Interviewer: The surface this nanobody covers is a loop and its neighbouring helices and strands, on an AsnC/Lrp ligand binding domain-containing transcription regulator from Rhizobiaceae.

The target is: MKPIFVQLQCAPGKTYEVADEIYRKEIVSEMYSTSGDYDLLLKVYVEEGQDIGKFINDNIATVPGISRSLTTLTFNAF

The starting nanobody is: QVQLVETGGGLVQPGGSLRLSCTASGYPIDEYPTNWVRQAPGKGLEWLSGITGRLGRIYYVDSVKGRFTISRDNAKNTLYLQMNSLQPDDTAVYFCARSKFIPSVDGNGAYWGQGTQVTVSS

How do they meet?

Designer: All structures and outcomes here are computed, and none reflects measured binding. With each chain numbered sequentially, not by an antibody scheme, the binder's CDR2 gathers around target E26, and CDR3 lies against target M1, Y23, V28, S29 and Y45. The framework reaches target M1 and E47. Each mutant is compared with the baseline, the best design so far.

Interviewer: In CDR3, K100 rests against target Y23. What does K100F do?

Designer: The modelled interface deteriorates sharply, leaving no reliable pose. The ring may be a poor substitute for lysine's flexible, charged chain.

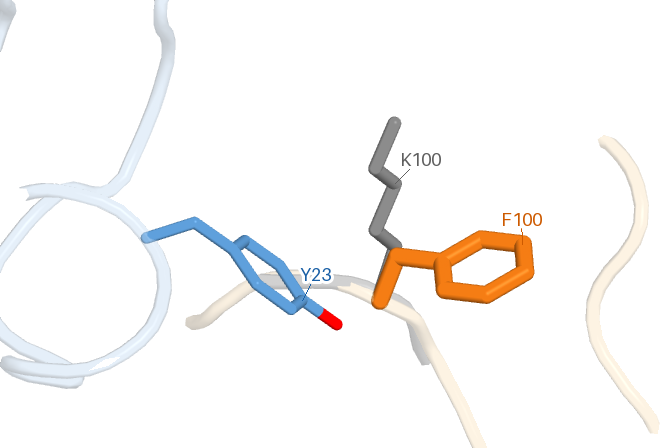
K100F beside target Y23, with the old side chain gray, the new one orange and target residues blue. These views use one predicted model apiece and draw its polar contacts as dashes; the text follows the consensus of the predictions, so the two can differ.

Interviewer: Its neighbour I102 only grazes target V28 and S29. What about I102P?

Designer: There is a large deterioration, and the binder's placement becomes uncertain. Proline may restrict the backbone shape CDR3 needs.

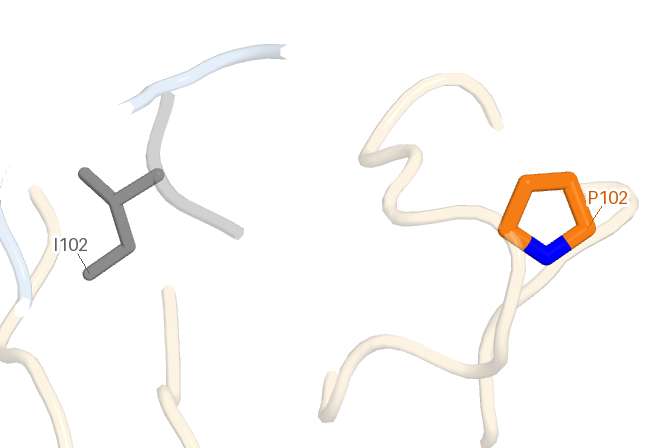
The binder edit I102P.

Interviewer: And P103F, where the CDR3 proline sits against target M1 and Y45?

Designer: The modelled interface improves, making this the baseline. Phenylalanine keeps both partners and adds target S29, probably through its longer reach. Binder K100 gains a backbone hydrogen bond to target Y23, while binder W47 loses contact with target M1.

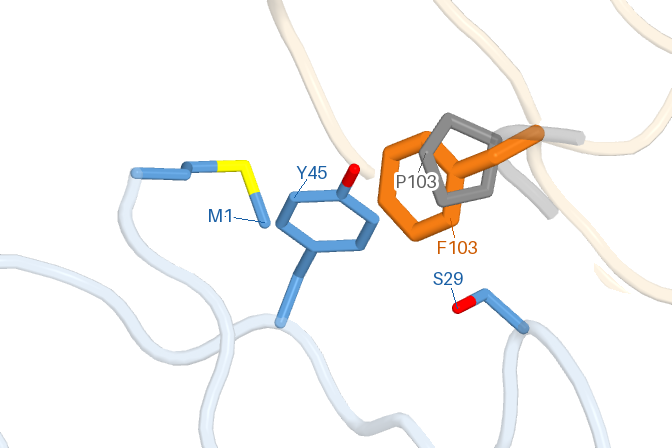
P103F with target M1, S29 and Y45.

Interviewer: In CDR2, T52 touches and hydrogen-bonds to target E26. How does T52R fare?

Designer: The interface deteriorates severely, with no dependable pose. Arginine complements glutamate's charge, but is probably too bulky here.

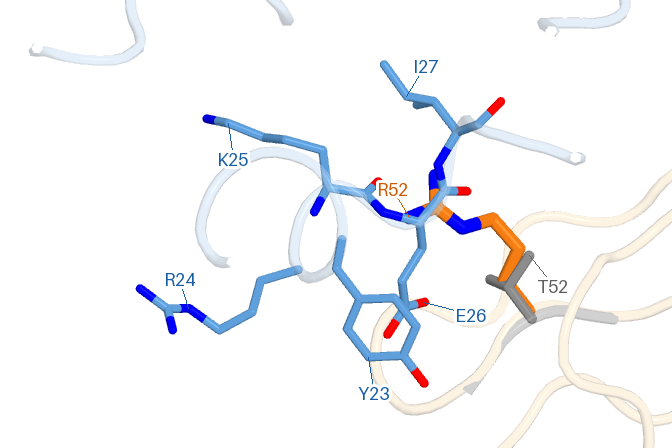
T52R with target residues Y23 through I27.

Interviewer: Binder K100 now has both packing and a backbone hydrogen bond with target Y23. What follows from K100A?

Designer: A steep deterioration, and the binder cannot be placed reliably. Alanine presumably lacks the reach to lie along the tyrosine.

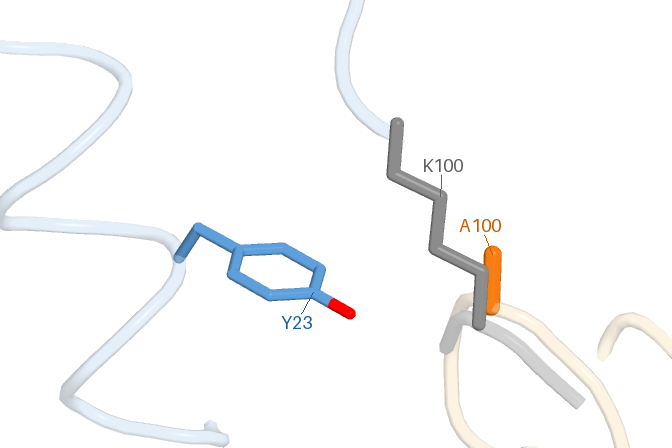
K100A beside target Y23.

Interviewer: R57 in CDR2 lies against target E26 and I27, and hydrogen-bonds to the target's N59 and K25 backbone. What about R57H?

Designer: The modelled interface deteriorates. Histidine retains only the packing against E26, and is likely too short to span the other partners.

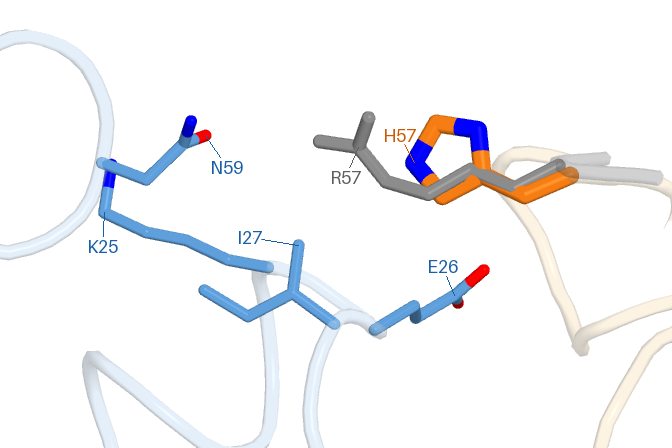
R57H with target K25, E26, I27 and N59.

Interviewer: What does K100F do on the present baseline, again replacing the lysine against target Y23?

Designer: The interface deteriorates greatly. Both the packing and the backbone hydrogen bond persist, so the contacts do not explain it. Losing the charge may matter.

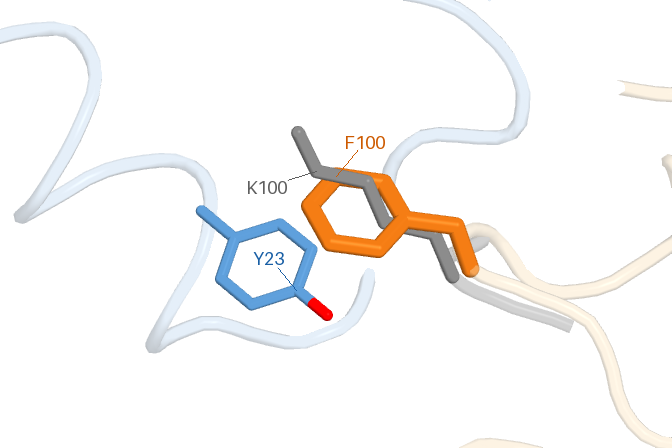
K100F beside target Y23.

Interviewer: L55 in CDR2 leans on target K25 and E26, with a backbone hydrogen bond to E26. How about L55D?

Designer: This mutant's interface deteriorates heavily, and its pose is unresolved. Aspartate offers less packing surface and may repel E26.

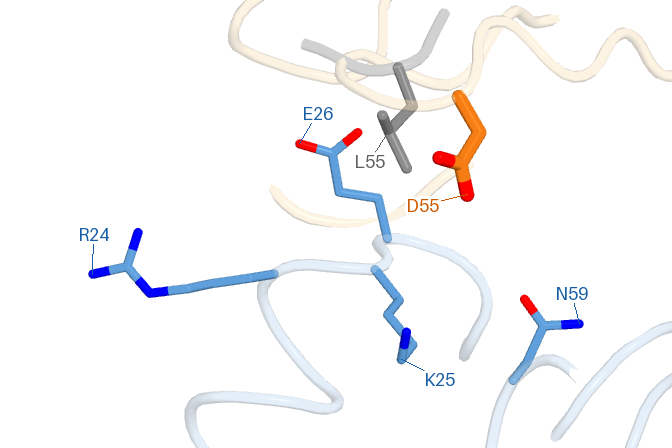
L55D with target R24, K25, E26 and N59.

Interviewer: Next door, binder G56 just brushes target E26. And G56N?

Designer: The deterioration is large. Asparagine makes the same marginal contact, which explains little. Perhaps the loop needs a backbone conformation that glycine adopts more easily.

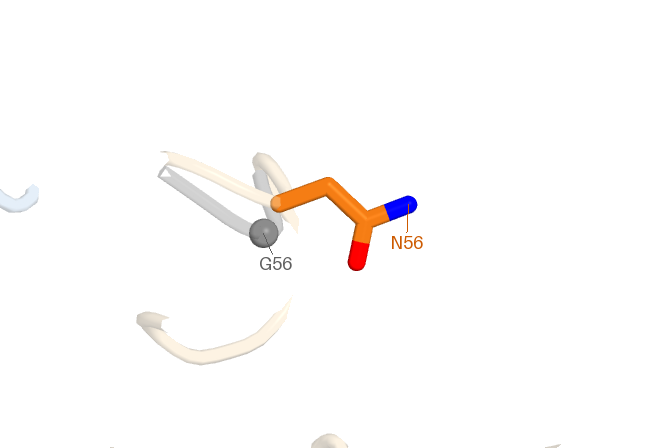
The binder edit G56N.

Interviewer: K100Y puts a tyrosine where the binder's lysine meets target Y23. What happens?

Designer: The modelled interface deteriorates. Packing and backbone bonding to Y23 remain, but binder R57 loses its hydrogen bond to target N59, suggesting a shift that reaches CDR2.

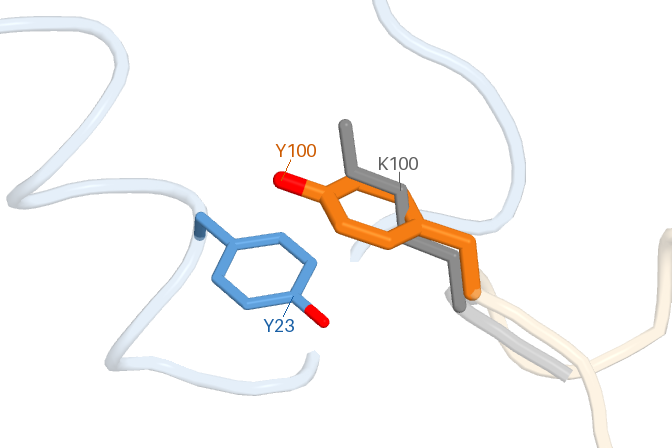
K100Y beside target Y23.

Interviewer: What about L55S, replacing the leucine against target K25 and E26?

Designer: It makes the interface deteriorate sharply, and no trustworthy pose emerges. Serine is uncharged, so lost packing may be enough to do the damage.

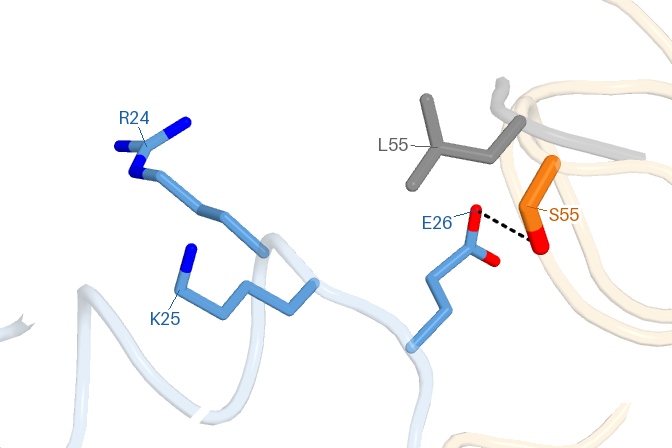
L55S with target R24, K25 and E26.

Interviewer: In the baseline, CDR3's F101 covers target Y23, V28, S29 and M31. How does F101V do?

Designer: The interface deteriorates drastically, with no settled placement. Valine is hydrophobic too, but probably too small to cover this largely nonpolar patch.

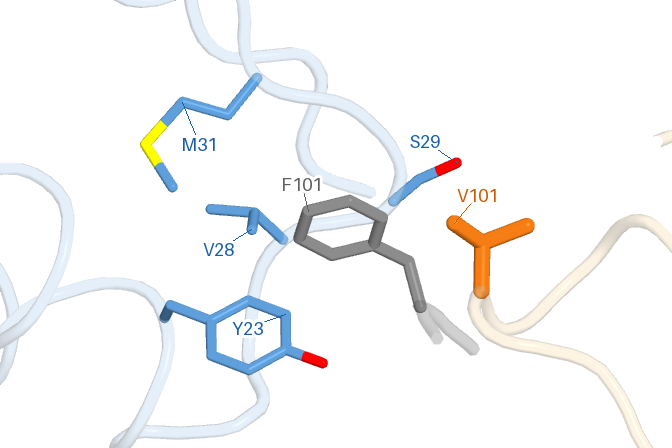
F101V with target Y23, V28, S29 and M31.

Interviewer: And K100M, exchanging the lysine along target Y23 for a neutral chain of similar length?

Designer: A large deterioration follows. The backbone hydrogen bond survives, but the packing on Y23 goes, as does binder R57's bond to target N59. Length alone seems insufficient.

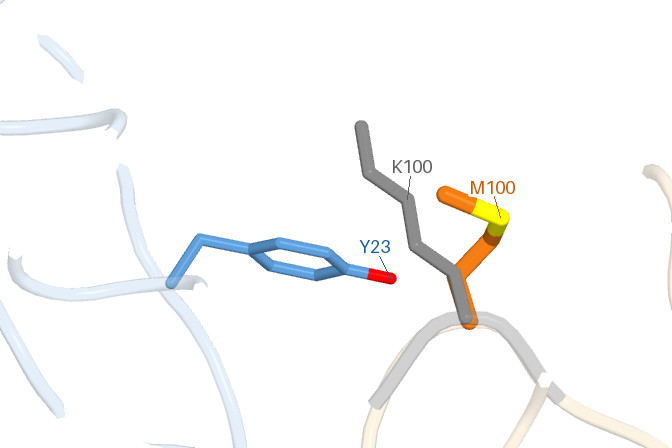
K100M beside target Y23.

Interviewer: L55K brings a positive charge where the leucine meets target K25 and E26. What is the result?

Designer: The modelled interface deteriorates. Lysine keeps leucine's contacts, and binder W47 regains target M1, so the contacts leave this unexplained. Its long chain may stand in for leucine only imperfectly, with its charge near target K25.

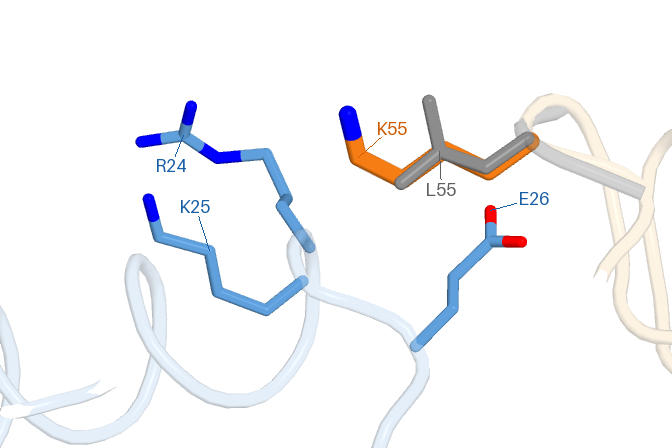
L55K with target R24, K25 and E26.

Interviewer: What does F101M do, replacing the ring over target Y23, V28, S29 and M31?

Designer: Here the interface deteriorates. Methionine reaches those residues and target E30 too, but binder R57's bond to target N59 disappears. A flexible chain may fit less snugly than a flat ring.

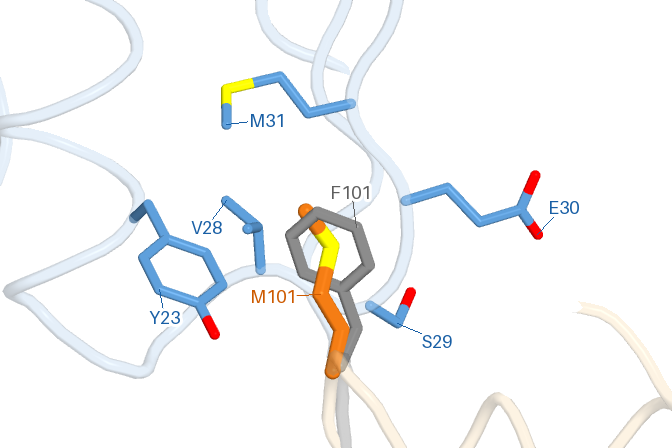
F101M with target Y23, V28, S29, E30 and M31.

Interviewer: K100G removes the side chain lying against target Y23. How does it fare?

Designer: The modelled interface deteriorates steeply, and the pose is uncertain. Glycine gives up side-chain packing and may also loosen CDR3.

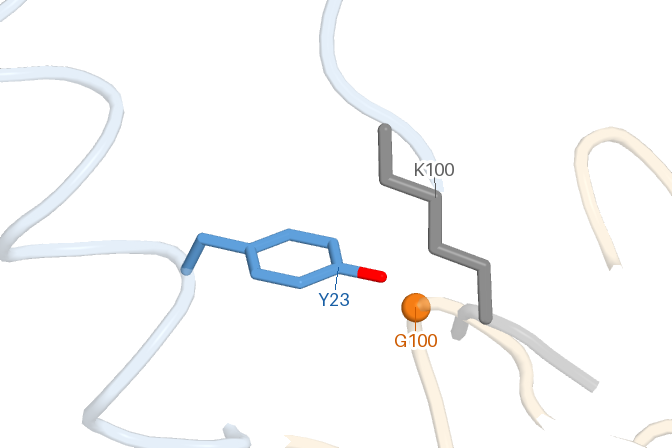
K100G beside target Y23.

Interviewer: And L55N, with an amide replacing the leucine on target K25 and E26?

Designer: That brings severe deterioration, without a reliable pose. Asparagine is close to leucine in size, which suggests that hydrocarbon surface matters here.

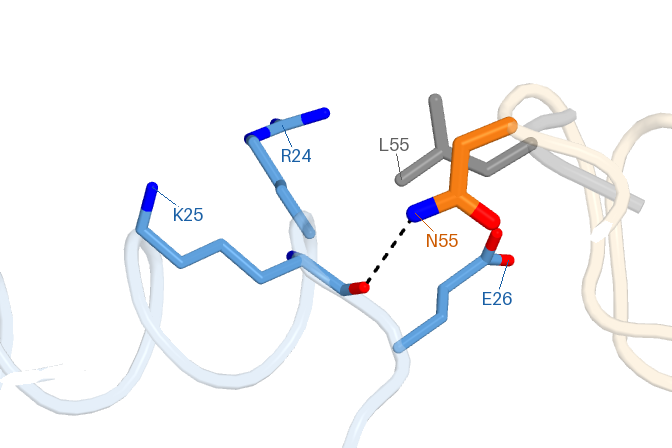
L55N with target R24, K25 and E26.

Interviewer: Binder F103 contacts target M1, S29 and Y45. What about F103M?

Designer: The modelled interface improves greatly, and this mutant becomes the baseline. Methionine keeps M1 and Y45 but gives up S29. Binder W47 returns to target M1, while binder D62 comes near the like-charged target E47. A flexible hydrophobic chain may fill this spot while leaving room for W47.

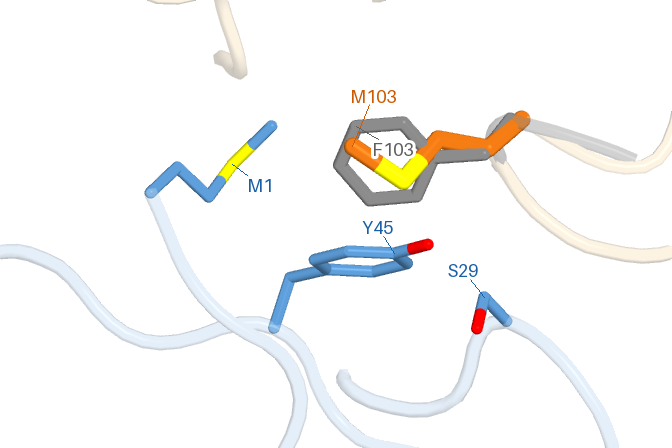
F103M with target M1, S29 and Y45.

Interviewer: Which design is best overall?

Designer: The one whose only net edit is P103M, reached by way of phenylalanine. Its interface is confidently predicted and much improved over the start.

Its sequence is: QVQLVETGGGLVQPGGSLRLSCTASGYPIDEYPTNWVRQAPGKGLEWLSGITGRLGRIYYVDSVKGRFTISRDNAKNTLYLQMNSLQPDDTAVYFCARSKFIMSVDGNGAYWGQGTQVTVSS

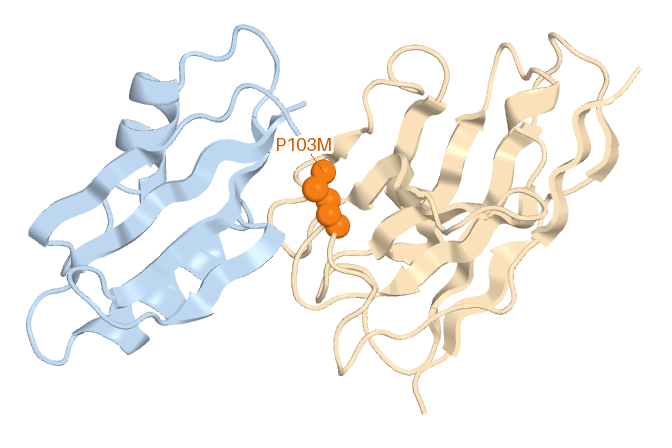
The whole final complex, with the target pale blue, the binder pale orange and the P103M side chain as orange spheres.

Interviewer: What does this target want from a binder?

Designer: The predictions favor a CDR2 that holds target E26 through T52 and backbone hydrogen bonds involving G53, R54 and L55. They prefer a compact hydrogen-bonding residue at binder position 52, hydrophobic leucine at 55, glycine at 56 and a long arginine at 57, reaching target K25 and N59. In the framework, W47 and D62 meet target M1, and K65 forms a salt bridge with target E47, though no edit tests these.

In CDR3, they favor lysine at 100 against target Y23, a broad aromatic ring at 101, and a flexible hydrophobic chain at 103 against target M1 and Y45. They disfavor arginine at 52, short polar residues at 55, proline at 102, smaller side chains at 57 or 101, and every replacement tried at 100, even those that keep lysine's contacts.